Fitting a minibinder to the phosphocarrier protein HPr

A protein surface that mixes oily side chains with charged ones poses an awkward problem. A binder gains by covering the oily parts, but pays for every polar group it takes out of water without supplying a partner. This site on the phosphocarrier protein HPr from Planctomycetota is such a surface. All structures and outcomes here are computed predictions, plausible but untested by experiment.

The target sequence: MAENSLTRVVTVNNSQGLHARPAHALVNLTSQYDCDIEIIRDGEAVDGKSILAILTLGAEQGIQLTLRATGRDADDALEALEEQFAKGFGENGDEAQEQESQTSG

The starting binder, 80 residues long: SEEEEEEEEELLEEAEEELEELIREGGPRDFWRGIQRILQRFLRKLKRLSKRSGRSLEEIYDKLYRIVKRARRRLRERRR

Here is the predicted structure of the unmutated complex.
């Protein structure tokens, strides 16, 4: 029986890249799942549960990464990660109404 | 304190210098492991200092990230 190894391709949407804040949010998320998680850039795999390893990716906005998860929660972890990468881990550059102080009258 | 902030800045400068030296020398096949090793050593020192100084750990991580980003860019430029 094959290992339960799943992959997803995501893109870094953060305007400042995968710097400390989103990297910390990523680790907080991956640490909740019972599975091995790797992040791969240019064939180089790093531990998705280590903030220092994630920072060594040096991933700037627009860089594509491959997420690989193995284990019990692999599918759930990848789904959650894919969603967070799309949102920029709450720091994104989309129209997430970030601090436009829109006090509507 | 100002003395602890100065010590932290010196450590960050040392880390950047070591990373630049690794890039300049062309490094072994395990270049990225070399970067991680350097960062881990300096992170341990910076964490100890930040506990005493009250400096945010996130700020330290951001400075390390910036250094790594610069190192990866320089590596790509050498491959041209």
């Amino acid at each position: 029986m094959a290992e339960n190894s799943l992959t997803r391709v995501v893109t870094v949407n953060n305007s400042q890249g995968l710097h400390a804040r989103p990297a910390h949010a990523l680790v907080n998320l991956t640490s909740q799942y019972d599975c091995d998680i790797e992040i791969i850039r240019d064939g180089e795999a790093v531990d998705g549960k280590s903030i220092l390893a994630i920072l060594t990716l040096g991933a700037e906005q627009g860089i594509q990464l491959t997420l690989r998860a193995t284990g019990r929660d692999a599918d759930d972890a990848l789904e959650a990660l894919e969603e967070q990468f799309a949102k920029g881990f709450g720091e994104n550059g989309d129209e997430a109404q970030e601090q436009e102080s829109q006090t509507s009258g | 304190s100002e003395e602890e902030e100065e010590e932290e800045e010196e450590l960050l400068e040392e880390a950047e210098e070591e990373l630049e030296e690794l890039i300049r020398e062309g490094g072994p096949r395990d270049f990225w492991r070399g970067i991680q090793r350097i960062l881990q050593r300096f992170l341990r020192k910076l964490k100890r200092l930040s506990k005493r100084s009250g400096r945010s750990l996130e700020e330290i991580y951001d400075k390390l990230y910036r250094i790594v980003k610069r190192a990866r860019r320089r590596l790509r430029e050498r491959r041209r």

Each variant is built on the best design so far, the incumbent, and compared with it. Its mutations carry forward only if it takes the incumbent's place.

Binder Glu58 forms a salt bridge with target Arg21. Binder Arg72 lies near the target's Arg41, pairs with its Glu44 and hydrogen bonds to its Thr56 and Leu57 backbone. How do Glu58 to Phe and Arg72 to Glu affect binding?

Prediction: binding suffers greatly, and no reliable pose emerges. Giving up the salt bridges may be responsible, but there are no new contacts to inspect.

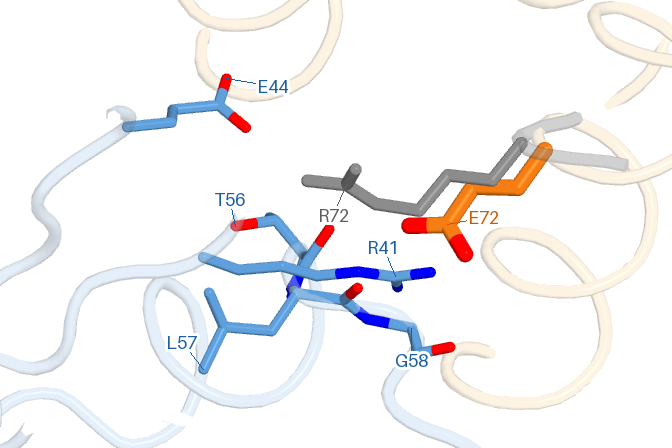
Arg72 to Glu, laid onto the incumbent's pose near target Arg41, Glu44 and Thr56, with the old side chain gray, the new one orange and target residues blue. Dashes in these pictures mark polar contacts in a single prediction; some don't hold up in repeat predictions, and the text doesn't count them.

Binder Glu2 has no steady contact, while Trp32, in the second helix, rests against target Glu44 and hydrogen bonds to it. Can a variant with Glu2 to Ser and Trp32 to Phe out-bind the incumbent?

Prediction: yes, it can, and both mutations are kept. Ser2 remains unengaged, while Phe32 gives up that hydrogen bond and nestles against target Glu44, Val46, Thr56 and Leu57. The smaller, wholly nonpolar ring probably fits this patch better, though it is not tested alone.

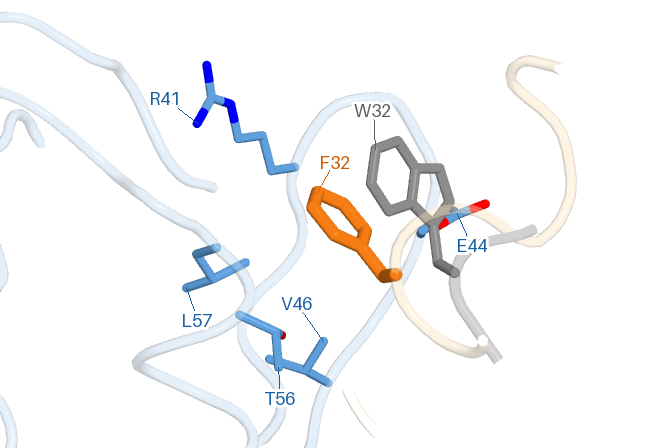
Trp32 to Phe, with target Arg41, Glu44, Val46, Thr56 and Leu57.

Neither the binder's loop residue Asp30 nor its neighbour Phe31 steadily touches the target. Can Asp30 to Gly and Phe31 to Lys be regarded as beneficial?

Prediction: yes, they are beneficial, and this becomes the incumbent. Both new residues only graze target Glu44, and binder Arg72 lets go of target Leu57, so contacts explain little. A more positive local charge may suit this acidic edge of the target.

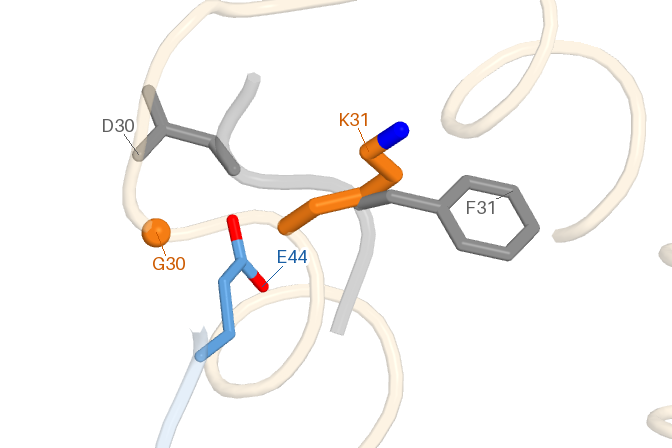
Asp30 to Gly and Phe31 to Lys, beside target Glu44.

Binder Leu39 and Gln40 lie against target Leu52, and Arg72 still bonds to the target's Thr56 backbone. Is a variant with Leu39 to Phe, Gln40 to Met and Arg72 to Glu predicted to be the better binder?

Prediction: no, it is far worse, with no dependable placement on the target. Glu72 is common to both such results, which suggests that the target's acidic residues repel it, although crowding by Phe39 could also contribute.

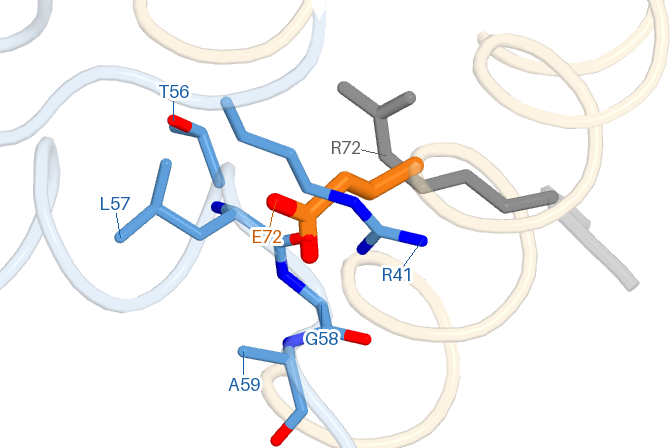
Arg72 to Glu, laid onto the incumbent's pose near target Arg41, Thr56 and Leu57.

Binder Phe32 now contacts target Arg41, Glu44, Val46 and Leu57, while Gln40 and Leu43 meet target Leu52. What do Phe32 to Leu, Gln40 to Val and Leu43 to Ala do to binding?

Prediction: binding suffers. Leu32 reaches only target Glu44 and Val46, and Val40 scarcely meets target Leu52, though Ala43 still touches it. The smaller side chains probably cover the surface less completely.

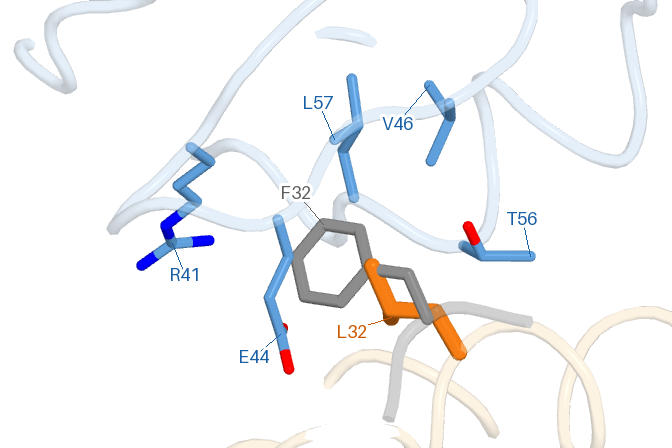
Phe32 to Leu, with target Arg41, Glu44, Val46 and Leu57.

Binder Leu39, Val68 and Lys69 touch target Leu52, Thr56 and Glu60, respectively. Can a variant with Leu39 to Met, Val68 to Thr and Lys69 to His out-bind the incumbent?

Prediction: no, it falls short. Met39 adds contact with target Thr56, Thr68 keeps its partner, and His69 hydrogen bonds to target Glu60, but binder Tyr65 loses its bond to the target's Gln16 backbone. That loss, a partly buried hydroxyl or less positive charge beside the glutamate could outweigh the gains.

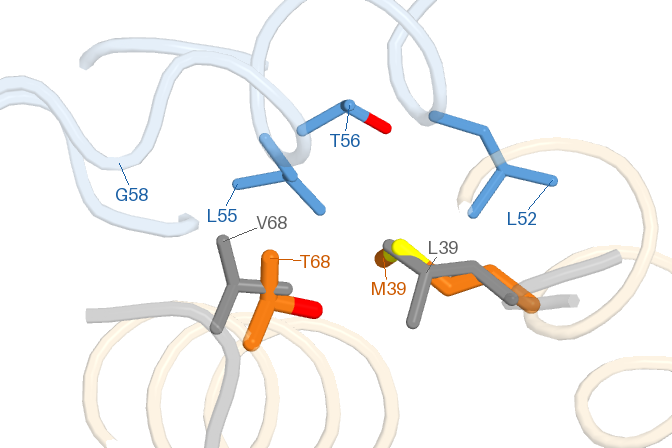
Leu39 to Met and Val68 to Thr, with target Leu52, Leu55 and Thr56.

Binder Leu43 leans on target Leu52, and Asp62, in the third helix, hydrogen bonds to the target's His19 and Ala20 backbone. Do Leu43 to Met and Asp62 to Asn help engage the target?

Prediction: no, they are detrimental. Both replacements keep the same partners, so the contacts leave this unexplained. A charged aspartate may simply accept stronger hydrogen bonds than a neutral amide.

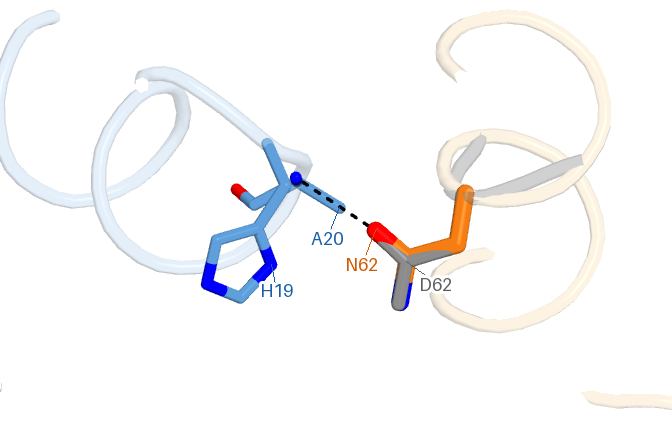
Asp62 to Asn, with target His19 and Ala20.

Binder Tyr65 sits among target Leu18, His19, Leu55 and Gly58, hydrogen bonding to the backbone of target Gln16 and Ala59. Binder Phe32 covers the patch around target Val46. Do Phe32 to Leu and Tyr65 to Gln make a better binder?

Prediction: no, a much worse one. Gln65 bonds to the target's Leu18 and Leu55 backbone but packs only against Leu55. Leu32 again covers less, and binder Asp62 loses its bond to target His19. Removing both rings probably loosens separate parts of the interface at once.

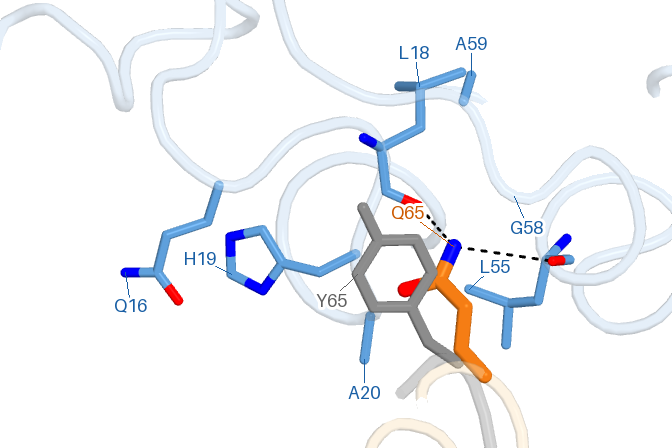
Tyr65 to Gln, with target Gln16, Leu18, His19, Leu55 and Ala59.

Binder Arg29 brushes target Glu44, Ile35 rests on target Thr56, and Arg72 bonds to that threonine's backbone while sitting close to target Arg41. What is the effect of Arg29 to Leu, Ile35 to Met and Arg72 to Leu?

Prediction: binding improves, and all three carry forward. Leu29 and Met35 keep the old contacts, while Leu72 skims target Thr56, Leu57 and Gly58. Binder Leu39 and Lys69 gain packing on target Thr56 and Gly58, respectively. Relief of repulsion between the arginines is a plausible reason, though no mutation is isolated.

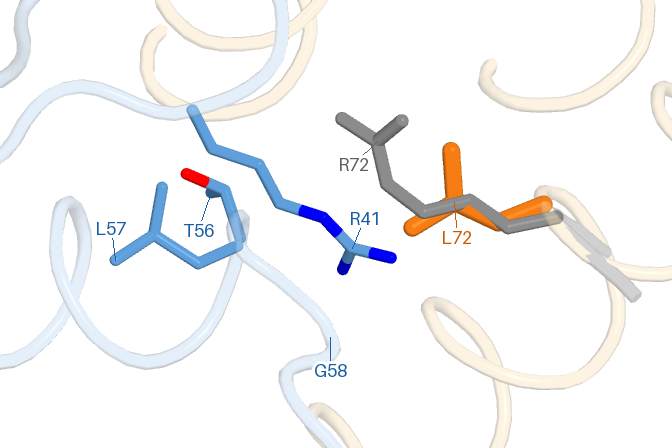
Arg72 to Leu, with target Arg41, Thr56, Leu57 and Gly58.

In the new incumbent, Phe32 spans target Arg41, Glu44, Val46, Thr56 and Leu57, and Leu43 still meets target Leu52. Can a variant with Phe32 to Ser and Leu43 to Ile bind more tightly?

Prediction: no, it falls short. Ile43 keeps its contact. Ser32 hydrogen bonds to target Thr56 but loses the ring's packing, and binder Leu39 comes away from target Leu52 and Thr56. A small polar group seems a poor substitute for broad coverage.

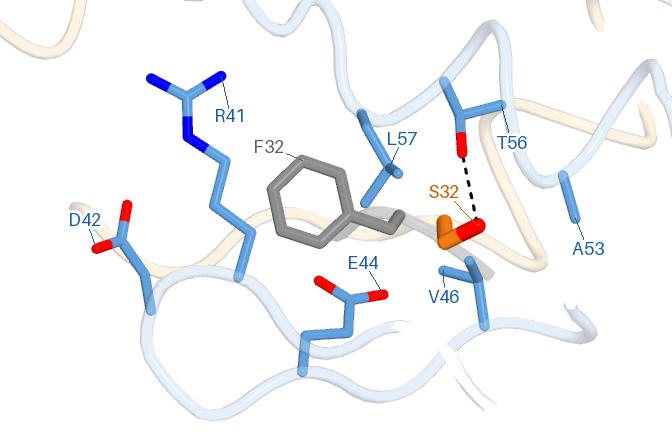
Phe32 to Ser, with target Glu44, Val46, Thr56 and Leu57.

Binder Phe32 covers that same patch, Gln40 touches target Leu52, and Tyr65 links the target loops bearing Gln16 and Ala59. Can Phe32 to Lys, Gln40 to Thr and Tyr65 to Leu be counted as beneficial?

Prediction: no, they are strongly detrimental. Lys32 retains much of the packing and forms a salt bridge with target Glu44, but Thr40 hardly reaches target Leu52. Leu65 touches only target His19 and Leu55, and binder Asp62 loses its bond to that histidine. The combined losses apparently outweigh the new charge pair.

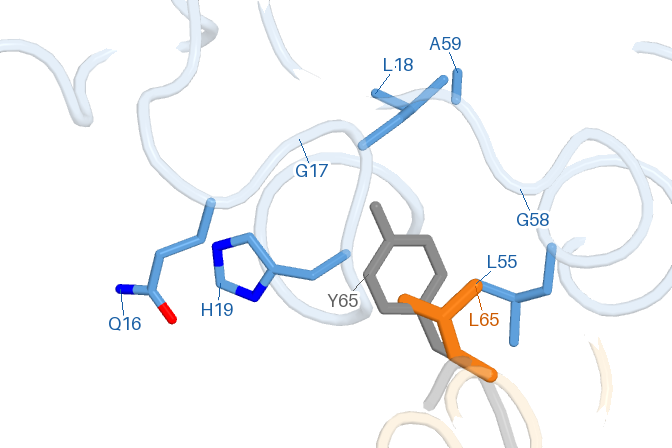
Tyr65 to Leu, with target Gln16, His19, Leu55 and Ala59.

Binder Gln36 hydrogen bonds to target Ser50 and lies on target Leu52 and Ala53. Binder Glu58 pairs with target Arg21, and Leu72 lightly touches the target around Leu57. Do Gln36 to Arg, Glu58 to Asn and Leu72 to Pro give the better binder?

Prediction: no, it is far worse. The binder docks differently, with Arg36 and Pro72 disengaged and Asn58 bonded to the backbone of target Lys49 and Ile51. Proline may distort the third helix, while the other mutations remove contacts that probably help set the orientation.

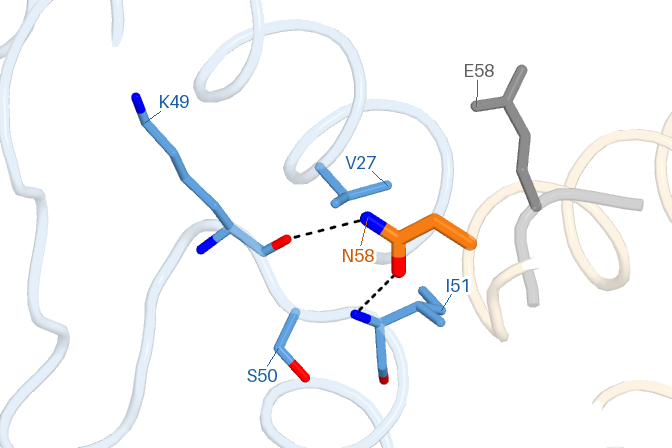
Glu58 to Asn, with the old binder laid onto the new pose near target Val27, Lys49, Ser50 and Ile51.

Binder Tyr65 bridges the target's Gln16 and Ala59 loops, and Arg73 forms a salt bridge with target Glu60. How does binding respond to Tyr65 to Asp and Arg73 to Gly?

Prediction: binding is essentially unaltered, so the incumbent stays. Asp65 touches only target His19 and Leu55, and Gly73 has no steady partner, but binder Lys69 gains a bond to the target's Gln16 backbone. That may compensate in part, yet the contacts do not really explain the tie. The tyrosine appears replaceable in some settings.

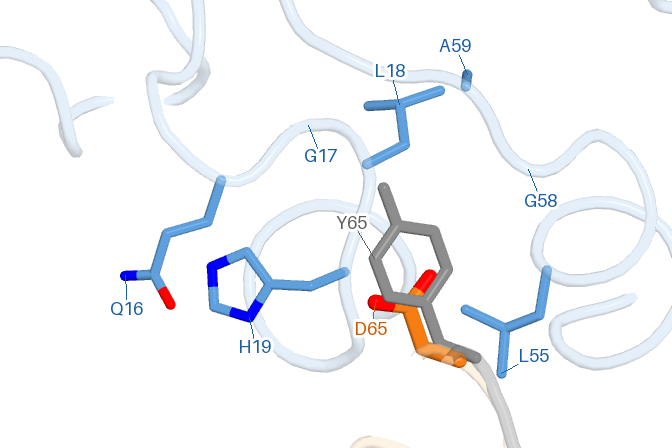
Tyr65 to Asp, with target Gln16, His19, Leu55 and Ala59.

In this incumbent, Lys31 forms a salt bridge with target Asp42, and the backbones of Lys31 and Phe32 bond to target Glu44. Binder Glu58 pairs with target Arg21. Can a variant with Lys31 to Arg, Phe32 to Ile and Glu58 to Met out-bind the incumbent?

Prediction: no, it is weaker. Arg31 pairs with target Glu44 instead, Ile32 packs only against target Glu44 and Thr56, and those backbone bonds disappear. Met58 lies along target Ala20, Arg21 and His24. Its new packing probably cannot repay the lost ring and polar contacts.

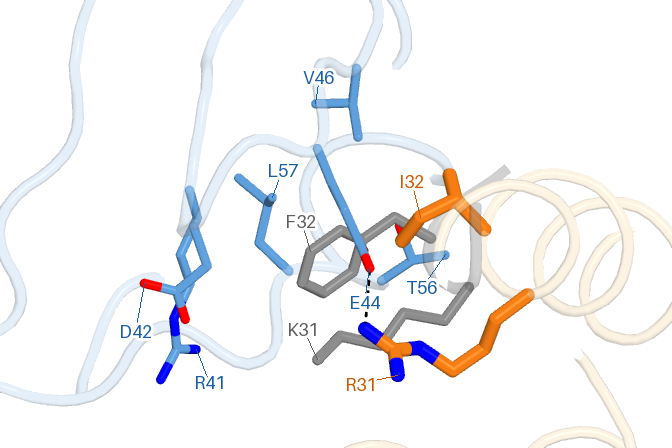
Phe32 to Ile and Lys31 to Arg, with target Asp42, Glu44, Val46 and Thr56.

Binder Lys31 pairs with target Asp42. In the third helix, Tyr61 lies across target Ala20, Ile51, Leu52 and Leu55, while Leu64 only brushes target Leu52. Can Lys31 to His, Tyr61 to Met and Leu64 to Phe be regarded as beneficial?

Prediction: no, they are highly detrimental, and the binder finds no convincing position on the target. With no contacts to examine, the cause is uncertain. Losing the tyrosine's broad surface and the lysine's charge could both matter, as could the bulk of Phe64.

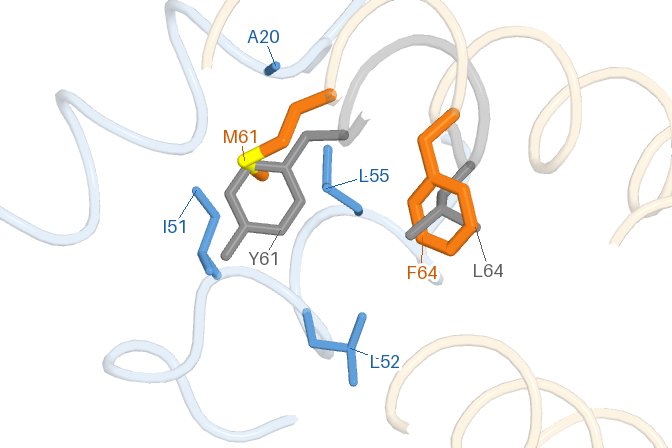
Tyr61 to Met and Leu64 to Phe, with target Ala20, Ile51, Leu52 and Leu55.

Binder Phe32 covers the patch around target Val46, and Leu39 rests on target Leu52 and Thr56. Is a variant with Phe32 to Leu and Leu39 to Gln expected to be the better binder?

Prediction: no, it is far worse. Leu32 retains only target Glu44 and Thr56, Gln39 trades its packing for a hydrogen bond to that threonine, and binder Gln36 loses its bond to target Ser50. Thinning the second helix's nonpolar face is the likely cost.

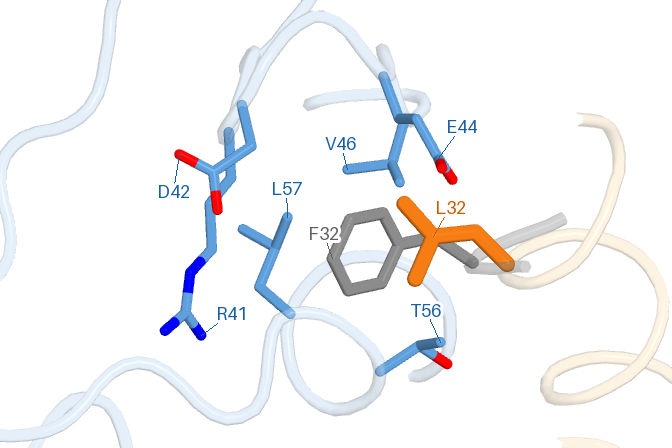
Phe32 to Leu, with target Arg41, Glu44, Val46, Thr56 and Leu57.

Binder Arg33 bonds to target Glu44 through its backbone and to the target's Ala45 backbone through its side chain. Binder Gln40 meets target Leu52, and Tyr65 bonds to the target's Gln16 and Ala59 backbone. How do Arg33 to Ile, Gln40 to Ser and Tyr65 to Met affect binding?

Prediction: binding suffers greatly. Ile33 keeps only the bond to target Glu44, and Ser40 hardly reaches target Leu52, which binder Tyr61 also releases. Met65 preserves most of the tyrosine's packing but none of its hydrogen bonds. Since Asp65 is tolerated without those bonds, the losses elsewhere probably share the blame.

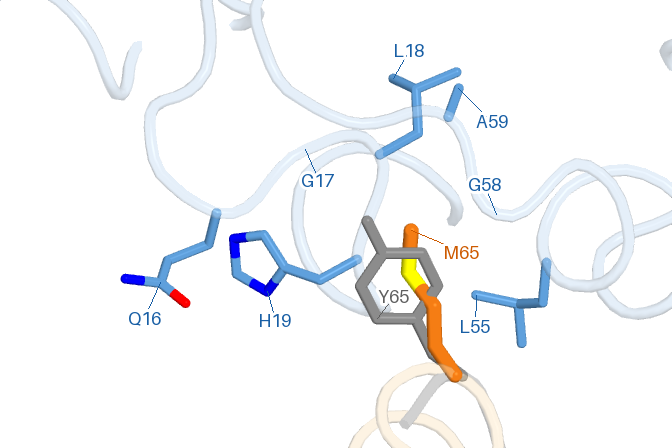
Tyr65 to Met, with target Gln16, Leu18, His19, Leu55, Gly58 and Ala59.

The best design overall carries Glu2 to Ser, Arg29 to Leu, Asp30 to Gly, Phe31 to Lys, Trp32 to Phe, Ile35 to Met and Arg72 to Leu. It is predicted to bind far better than the starting binder, with a confidently modelled interface.

Its sequence: SSEEEEEEEELLEEAEEELEELIREGGPLGKFRGMQRILQRFLRKLKRLSKRSGRSLEEIYDKLYRIVKRALRRLRERRR

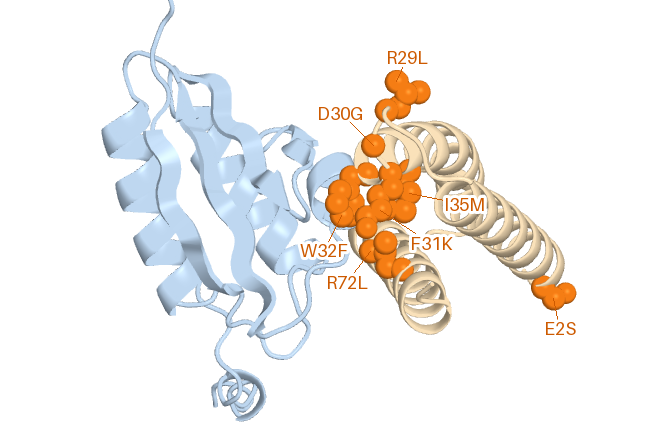
The whole final complex, with the target pale blue, the binder pale orange and the side chains that differ from the start as orange spheres.

What this target appears to want is nonpolar coverage with matched polar contacts around it, though every variant combines mutations, so each position's role is an inference. In the binder's second helix, the predictions favor Phe32 over target Val46 and Leu57, and every variant that replaces it does worse. They also favor Met35, Leu39 and Leu43 along target Thr56 and Leu52, helped by the long side chains of Gln36 and Gln40. In the third helix, Tyr61 and Tyr65 supply broad aromatic surfaces, although a variant with aspartate at 65 ties.

Around that centre, the predictions favor binder Lys31 beside target Asp42, the backbone of binder residues 31 to 33 bonded to target Glu44, and acidic residues at 58 and 62 facing target Arg21 and His19. At binder position 72 they favor leucine and count against glutamate or proline. They also count against shrinking the side chains over target Leu52, and against trading nonpolar packing at binder positions 32 or 39 for a lone hydrogen bond.